# Antibody variants against a Shewanella nuclease

Target, a Shewanella nuclease or one domain of it: MSDAVWYLYMIRCRQGQLYTGITTDIARRFKEHQTGGAKAAKYLKGKGPLKLCYQEQVGNHSAALKREIVVKKLNKNAKLALIQSDAS

Starting antibody Fv: VH: EVQLVQSGAEVKKPGSSVKVSCKASGYTFTSYAISWVRQAPGQGLEWMGEIDPGTNEAYYAQKFQGRVTITADESTSTAYMELSSLRSEDTAVYYCARLARRRPYVIDYWGQGTLVTVSS VL: NFMLTQPHSVSESPGKTVTISCTRSSGNIGSMSVQWYQQRPGSAPTTVIYRDDKRPSGVPDRFSGSIDSSSNSASLTISGLKTEDEADYYCQSIDLSLRSIVFGGGTKLTVL

Folding the sequences together gives this model.
Amino acid sequence: MSDAVWYLYMIRCRQGQLYTGITTDIARRFKEHQTGGAKAAKYLKGKGPLKLCYQEQVGNHSAALKREIVVKKLNKNAKLALIQSDAS
Amino acid sequence: EVQLVQSGAEVKKPGSSVKVSCKASGYTFTSYAISWVRQAPGQGLEWMGEIDPGTNEAYYAQKFQGRVTITADESTSTAYMELSSLRSEDTAVYYCARLARRRPYVIDYWGQGTLVTVSS
Amino acid sequence: NFMLTQPHSVSESPGKTVTISCTRSSGNIGSMSVQWYQQRPGSAPTTVIYRDDKRPSGVPDRFSGSIDSSSNSASLTISGLKTEDEADYYCQSIDLSLRSIVFGGGTKLTVL
Repeated sequence: MSDAVWYLYMIRCRQGQLYTGITTDIARRFKEHQTGGAKAAKYLKGKGPLKLCYQEQVGNHSAALKREIVVKKLNKNAKLALIQSDAS
Repeated sequence: EVQLVQSGAEVKKPGSSVKVSCKASGYTFTSYAISWVRQAPGQGLEWMGEIDPGTNEAYYAQKFQGRVTITADESTSTAYMELSSLRSEDTAVYYCARLARRRPYVIDYWGQGTLVTVSS
Repeated sequence: NFMLTQPHSVSESPGKTVTISCTRSSGNIGSMSVQWYQQRPGSAPTTVIYRDDKRPSGVPDRFSGSIDSSSNSASLTISGLKTEDEADYYCQSIDLSLRSIVFGGGTKLTVL
């Protein structure tokens, strides 16, 4: 049984809003959001230009869902601190 | 401290292959992607490809597709770049470089470089 | 599918300020972060700017980076120029469609 590797990412919008998502393919997902079609998150539509500002390898889908909940609960300053941290 | 230590200089004949190693230390090897970048004498930096040692997936620049193979050995914390069918224009310094984990596409550490000379 | 264009060379006197440009040929420069690398002769590159305008620890504050959306370019500015700043400078971004790192052609900075 093979498991896809899941990532958490954050996108910064034109006005500084931060969007958190998970995916197995950041490049594909970011392009879908940039395009703004049916596959783009509703929250992001009309808020371009978009900037990919954070990524994190998480693991399996269950781990990614749990991590997404944690990160989405962070306030904006905490999300910015996570983006700014150099945990390398 | 983070270090990327590369194998020594090599002299190769056209048509042969070279395999450069990059031994990582001071961090969790599988948590960071390794890129390979080369620089011909007097020329600029040229990205060749990268490997994510955690997923063992490699990605290659289109120019090198079919001639370059990038691998990683978790047990020795070493990444490898192999370039085949060498030509004189492959003479260059080859660098490995670590990508930051949480900052998309930022290189934070570079290896010392490995000179590969291709001559007849 | 884009290129990053830098001037081939720039020169300036010690104590003065120099700006090195990095122009993206297509797409929006602001969609991905821009890094800058310094390479002294005979040495591996080192990072002097990451994420457009951030300095790694140990890089003097006279190095700064910026993005100009109107000209679709990034800039590296070095103030209080010192002879030790004489080096090649490369900008870098990413082409997500190709999952490829893209370097600018490099700029030779001469300090006279």

The prefixes H: and L: mark the antibody's heavy and light chains, each numbered sequentially, and unprefixed residues belong to the target. The site centres on a strand running from Lys51 to Gln57, preceded by loop residues Pro49 and Leu50. Helical Ala27, Phe30 and Gln34 lie toward the light chain, while the target's C-terminal stretch, Leu82 to Ser88, lies toward CDR-H3.

All structures and binding effects here are computed predictions, not measurements. Each mutant is built on and compared with the reference, the best design so far.

## 1. H:R101T and H:R102K

In CDR-H3, H:Arg101 rests against Ser88. H:Arg102 lies against Tyr54 and hydrogen-bonds to it, close to the like charge of Arg67. Introducing H:R101T and H:R102K is predicted to lower binding, so the starting design remains the reference.

The mutant cannot be placed reliably on the target. Lysine may be a poorer partner for Tyr54, but the two replacements cannot be separated.

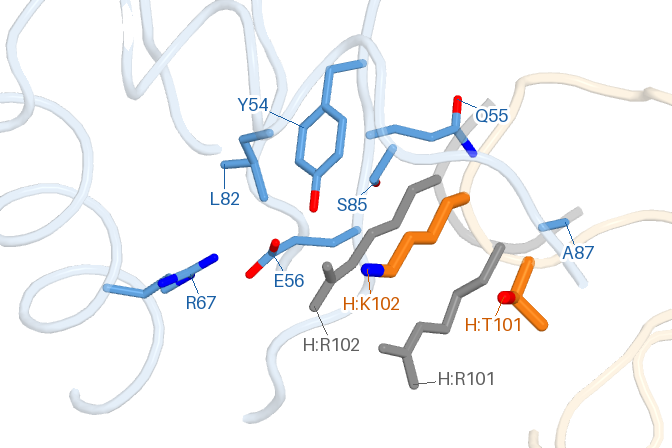
H:R102K and H:R101T near Tyr54, Gln55 and Arg67, with old side chains gray, new ones orange and target residues blue. Only one of the repeated predictions is pictured each time, with dashes for its possible hydrogen bonds; only those that persist from model to model count as bonds in the text.

## 2. H:R103S

H:Arg103 in CDR-H3 forms a salt bridge with Asp86 and hydrogen-bonds to the backbone of Gln84 and Ser85. When H:R103S is introduced, predicted binding holds steady, and the reference stays.

Serine only grazes Asp86, while L:Arg51 gains a hydrogen bond to the Ile83 backbone. The arginine's contacts seem dispensable, or the new bond offsets their loss.

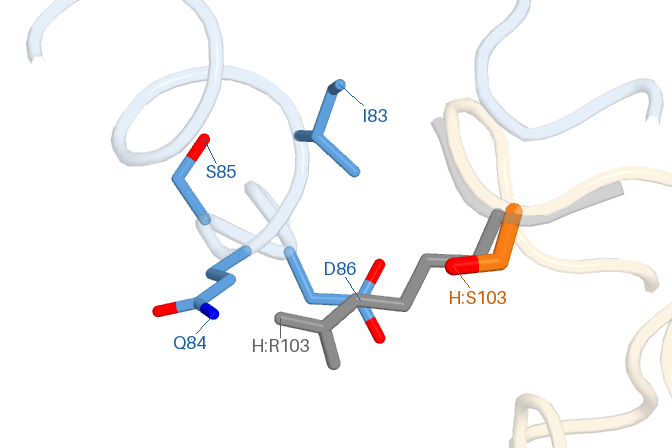
H:R103S beside target residues Ile83 to Asp86.

## 3. H:P104V and L:R99L

H:Pro104 in CDR-H3 sits against Leu52, Cys53 and Gln55, and L:Arg99 in CDR-L3 forms a salt bridge with Asp25. If H:P104V and L:R99L are introduced, binding is expected to weaken sharply. Neither is kept.

No dependable bound structure emerges. Proline may hold its loop in shape against the strand, though losing the charge at L:99 could also matter.

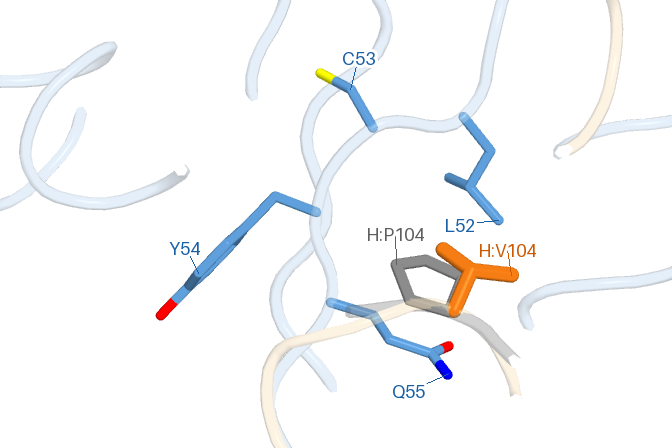
H:P104V against target residues Leu52 to Gln55.

## 4. L:S31W and L:R51T

L:Ser31 in CDR-L1 lightly touches Phe30, Gln34 and Leu50 to Leu52, while L:Arg51 in CDR-L2 brushes Ile83 and Gln84. Introducing L:S31W and L:R51T is predicted to leave binding intact. The reference is unchanged.

Tryptophan adds no firm contact despite its size, and threonine falls out of steady reach. H:Arg101 and H:Arg102 gain backbone hydrogen bonds to Asp86, and H:Arg102 also bonds to Ser85, but H:Thr55 leaves Val5. These shifts may balance out.

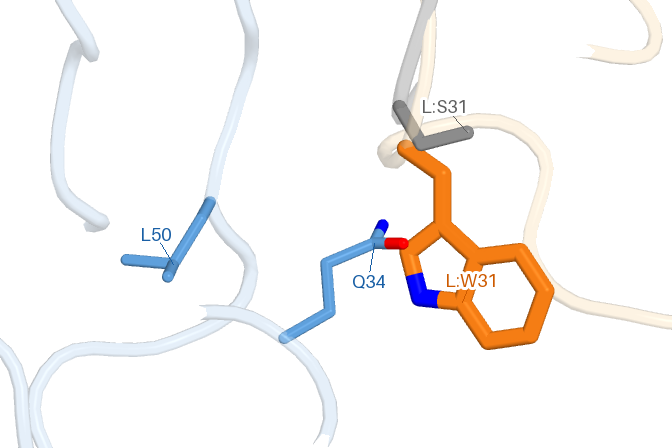
L:S31W near Gln34 and Leu50.

## 5. L:S31K

L:Ser31, loosely touching Lys51 and its neighbours, now changes alone. When L:S31K is introduced, predicted binding declines steeply, and serine stays.

The mutant has no trustworthy placement. Since the bulkier tryptophan is tolerated in mutant 4, positive charge near Lys51 is a likelier cause than size.

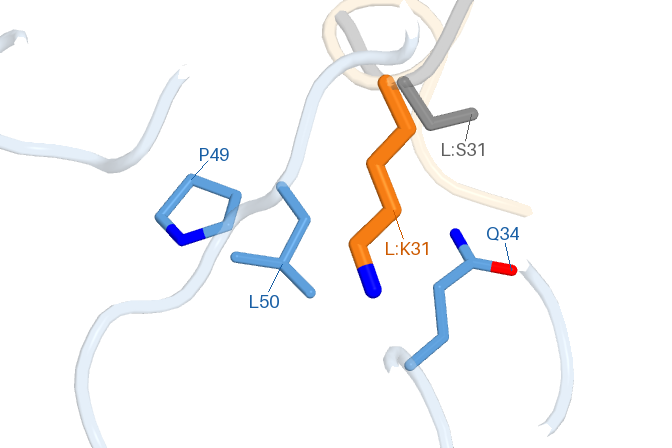
L:S31K laid onto the reference pose, near Gln34, Pro49 and Leu50.

## 6. H:R101S and H:R103H

H:Arg101 contacts Ser88, and H:Arg103 engages Gln84 to Asp86. If H:R101S and H:R103H are introduced, binding is expected to stay about the same. The reference stands.

Serine skims Gln55 and Ala87, while histidine rests on Ile83 and hydrogen-bonds to its backbone. Neither arginine appears essential.

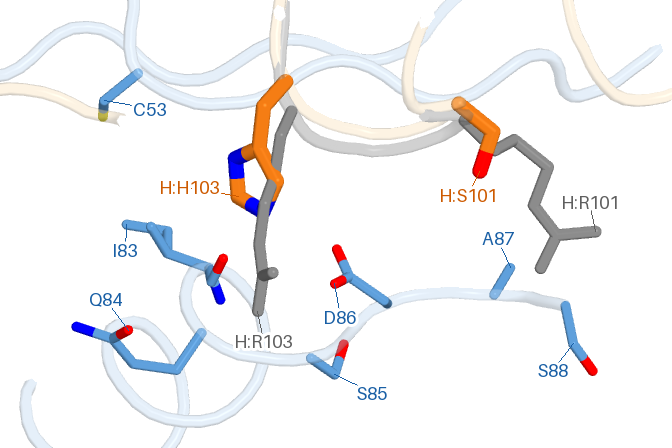
H:R103H and H:R101S beside Cys53 and target residues Ile83 to Ser88.

## 7. H:A100L

H:Ala100 in CDR-H3 has no lasting contact with the target. Introducing H:A100L is predicted to raise binding, and this mutant becomes the reference.

Leucine only just reaches Asp86, but L:Ser31 now packs against Phe30 and L:Leu96 against Leu52. The larger side chain may act indirectly, bracing CDR-H3 so that the light chain seats more closely.

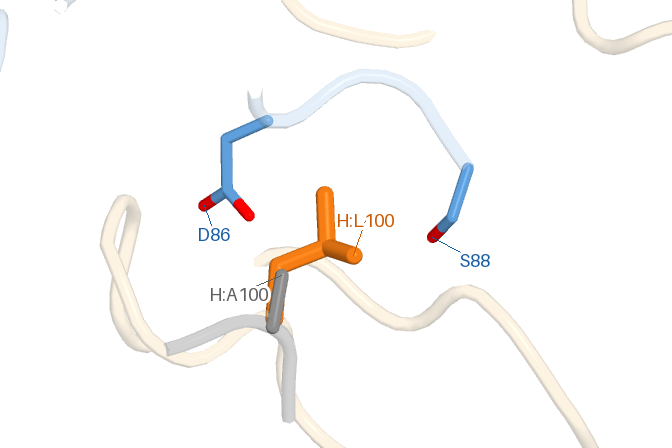
H:A100L near Asp86 and Ser88.

## 8. H:L100N and L:R99H

H:Leu100 grazes Asp86, and L:Arg99 has no steady target partner in this reference. When H:L100N and L:R99H are introduced, modelled binding declines greatly. Both are dropped.

The bound arrangement is uncertain. Polar asparagine may undo the support that leucine gives, although this large loss, like that of mutant 3, also involves replacing L:Arg99.

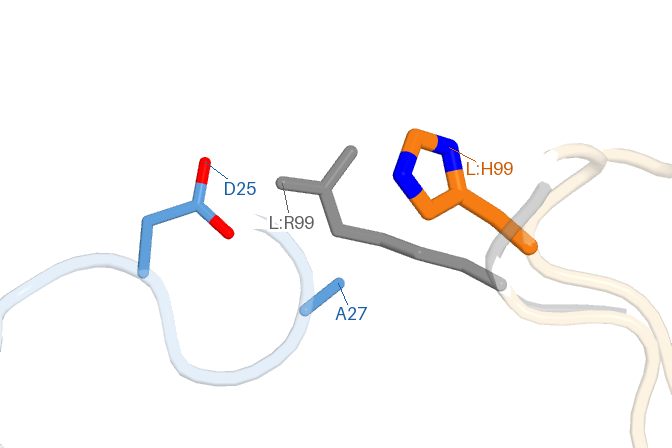
L:R99H laid onto the reference pose, near Asp25 and Ala27.

## 9. H:R101K and H:R103F

H:Arg101 now brushes Gln55, while H:Arg103 bonds to the Ile83 backbone and pairs with Asp86. If H:R101K and H:R103F are introduced, predicted binding will change little. The reference is retained.

The lysine's backbone bonds to Asp86, and phenylalanine lies against Tyr54 and Asp86. L:Arg51 picks up a bond to the Ile83 backbone, while L:Leu96 loses Leu52. Aromatic packing may stand in for the salt bridge.

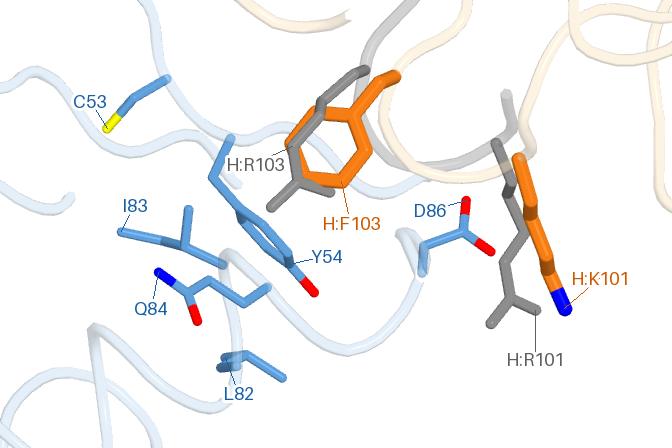
H:R103F and H:R101K near Tyr54, Ile83 and Asp86.

## 10. H:R101T and L:M32G

H:Arg101 makes slight contact with Gln55, and L:Met32 in CDR-L1 packs against Leu52. Introducing H:R101T and L:M32G is predicted to lower binding severely, so neither carries forward.

No reliable complex is obtained. Glycine removes a hydrophobic partner of Leu52 and may loosen the loop. However, H:R101T also occurs in mutant 1 and could share the blame.

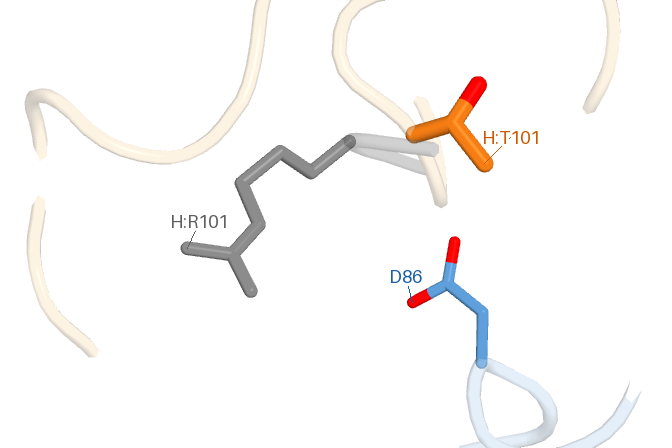
H:R101T laid onto the reference pose, near Asp86.

## 11. L:G30V and L:K54E

L:Gly30 in CDR-L1 skims Leu50 and Lys51, while L:Lys54 in CDR-L2 makes no stable contact. When L:G30V and L:K54E are introduced, predicted binding improves. Both enter the reference.

Valine packs against Pro49, plausibly adding hydrophobic contact. Glutamate finds no steady partner, but reversing the charge could ease the approach to Lys51. Either replacement may contribute.

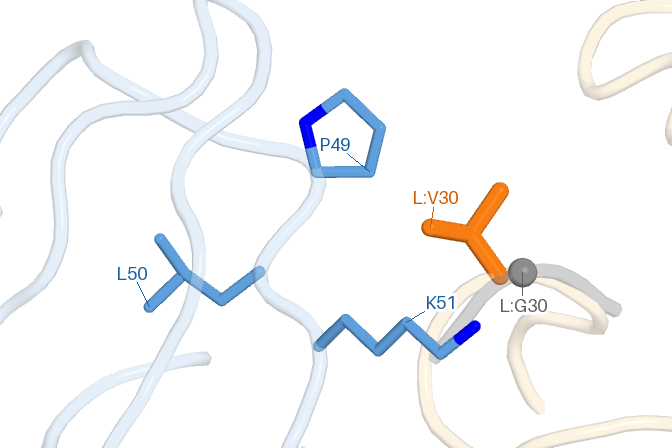
L:G30V beside Pro49, Leu50 and Lys51.

## 12. L:S33D and L:L96I

L:Ser33 in CDR-L1 lightly touches Lys51, and L:Leu96 in CDR-L3 nestles among Ala27, Phe30 and Leu52. If L:S33D and L:L96I are introduced, binding is expected to weaken. The pair is set aside.

Aspartate forms a salt bridge with Lys51, but isoleucine keeps only Ala27. Its earlier branching probably fits this hydrophobic patch less well, at a cost the new charge pair may not repay.

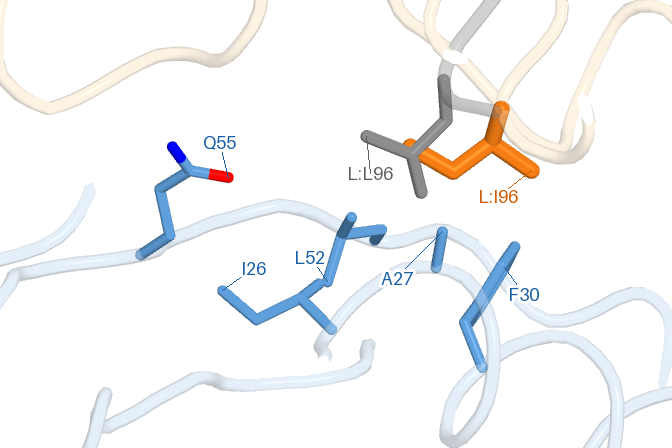
L:L96I near Ala27, Phe30 and Leu52.

## 13. H:G54K and H:R102N

H:Gly54 in CDR-H2 has no steady contact, while H:Arg102 packs against and bonds to Tyr54. Introducing H:G54K and H:R102N is predicted to raise binding, making this the new reference.

Asparagine keeps the Tyr54 packing and adds a backbone-to-backbone hydrogen bond with Gln55, which may anchor the loop to the strand. Lysine makes no lasting contact, though an indirect contribution remains possible.

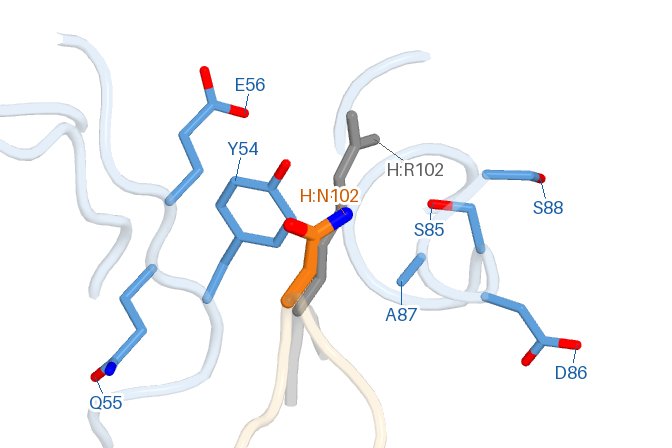
H:R102N near Tyr54, Gln55 and Asp86.

## 14. H:R103Q and L:V30Y

H:Arg103 contacts Ile83 and Gln84 and pairs with Asp86, and L:Val30 rests on Pro49. When H:R103Q and L:V30Y are introduced, computed binding holds steady. The reference stays.

Glutamine retains only the bond to the Ile83 backbone. Tyrosine covers Pro49 to Lys51, and its backbone bonds to Lys51. L:Ser31 gains bonds to Gln34 and the Leu50 backbone, and L:Met32 reaches Phe30. The contacts do not explain why these additions bring no net gain.

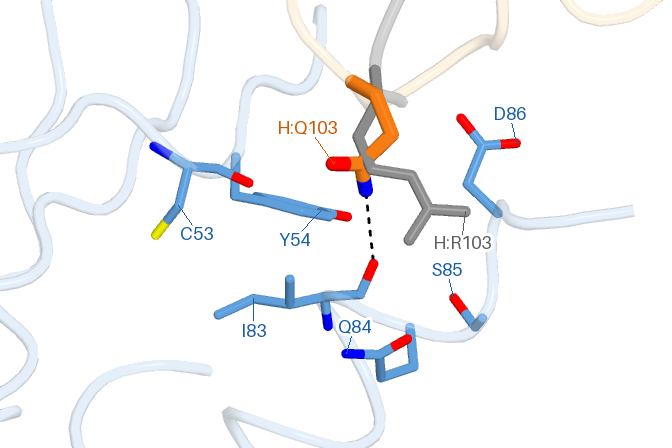
H:R103Q near Ile83, Gln84 and Asp86.

## 15. H:N102R and H:R103N

H:Asn102 engages Tyr54 and the Gln55 backbone, while H:Arg103 holds Ile83, Gln84 and Asp86. If H:N102R and H:R103N are introduced, binding is expected to improve. This mutant becomes the reference.

The restored H:Arg102 keeps both of the asparagine's contacts and hydrogen-bonds to Tyr54 and Ser85, despite nearby Arg67. It also packs against Asp86, which bonds to the backbone of both new residues. A smaller neighbour at H:103 may let the arginine engage the strand and the C-terminal stretch together.

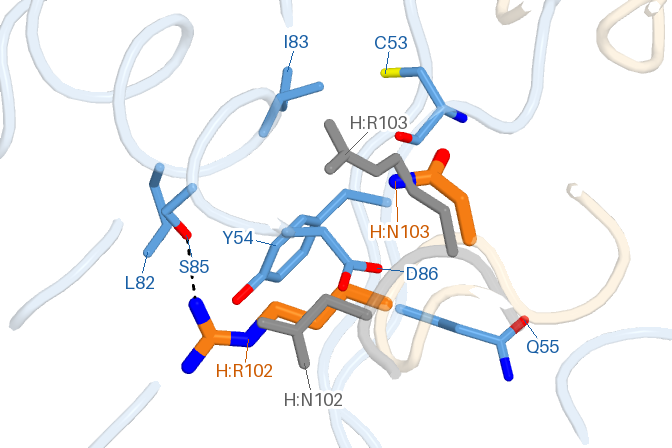
H:N102R and H:R103N near Tyr54, Gln55, Ser85 and Asp86.

## 16. H:Y32R and L:R51S

H:Tyr32 in CDR-H1 grazes Asp86, and L:Arg51 loosely touches Lys51, Ile83, Gln84 and Asp86. Introducing H:Y32R and L:R51S is predicted to lower binding. Neither is adopted.

The new arginine forms no salt bridge with Asp86, serine has no steady contact, and L:Ser31 gains a bond to Gln34. These small changes leave the decline unexplained.

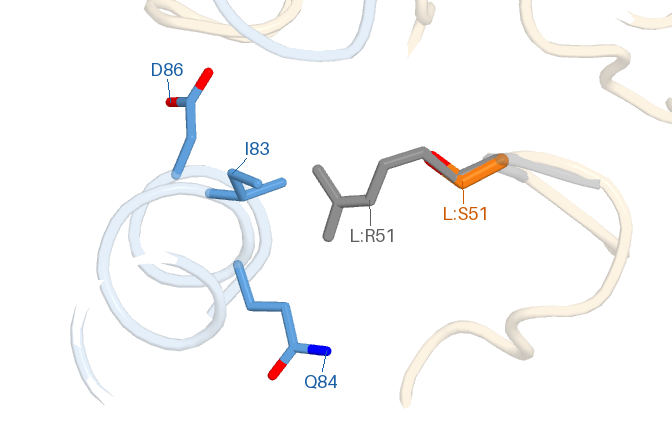
L:R51S near Ile83, Gln84 and Asp86.

## The best design and what the target favors

Mutant 15 ranks highest overall: VH: EVQLVQSGAEVKKPGSSVKVSCKASGYTFTSYAISWVRQAPGQGLEWMGEIDPKTNEAYYAQKFQGRVTITADESTSTAYMELSSLRSEDTAVYYCARLLRRNPYVIDYWGQGTLVTVSS VL: NFMLTQPHSVSESPGKTVTISCTRSSGNIVSMSVQWYQQRPGSAPTTVIYRDDERPSGVPDRFSGSIDSSSNSASLTISGLKTEDEADYYCQSIDLSLRSIVFGGGTKLTVL

It carries H:G54K, H:A100L, H:R103N, L:G30V and L:K54E. Its predicted binding is far better than that of the start, and its interface is modelled with confidence.

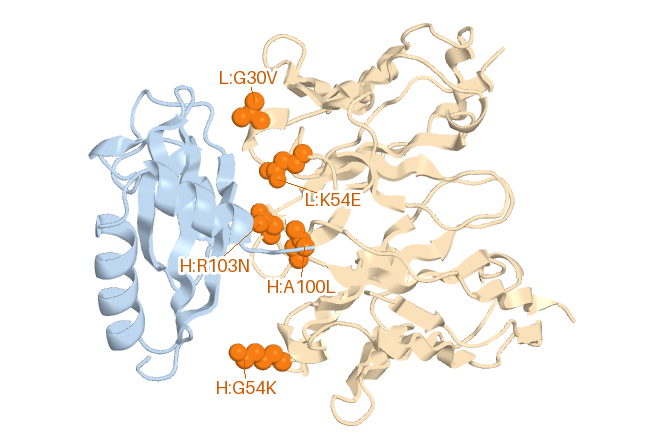
The whole final complex, with the target pale blue, the binder pale orange and side chains that differ from the start as orange spheres.

In the light chain, the predictions favor hydrophobic coverage: L:Leu96 on Ala27, Phe30 and Leu52, L:Met32 on Leu52, and valine or tyrosine at L:30 on Pro49. Beside these, uncharged L:Ser31 pairs backbones with Leu52, and acidic L:Asp52 meets Lys51.

In CDR-H3, they favor leucine at H:100, proline at H:104 against Gln55, and arginine at H:102 on Tyr54, followed by a smaller polar residue. H:101 and H:103 accept several side chains, consistent with their use of the backbone to bond to Asp86 in the final design.

The clearest thing to avoid is lysine at L:31. The predictions also disfavor threonine at H:101 and replacing H:Pro104, L:Met32, L:Leu96 or L:Arg99, although that evidence comes from paired replacements. Preserving hydrophobic fit and backbone pairing appears to count for more than adding a salt bridge.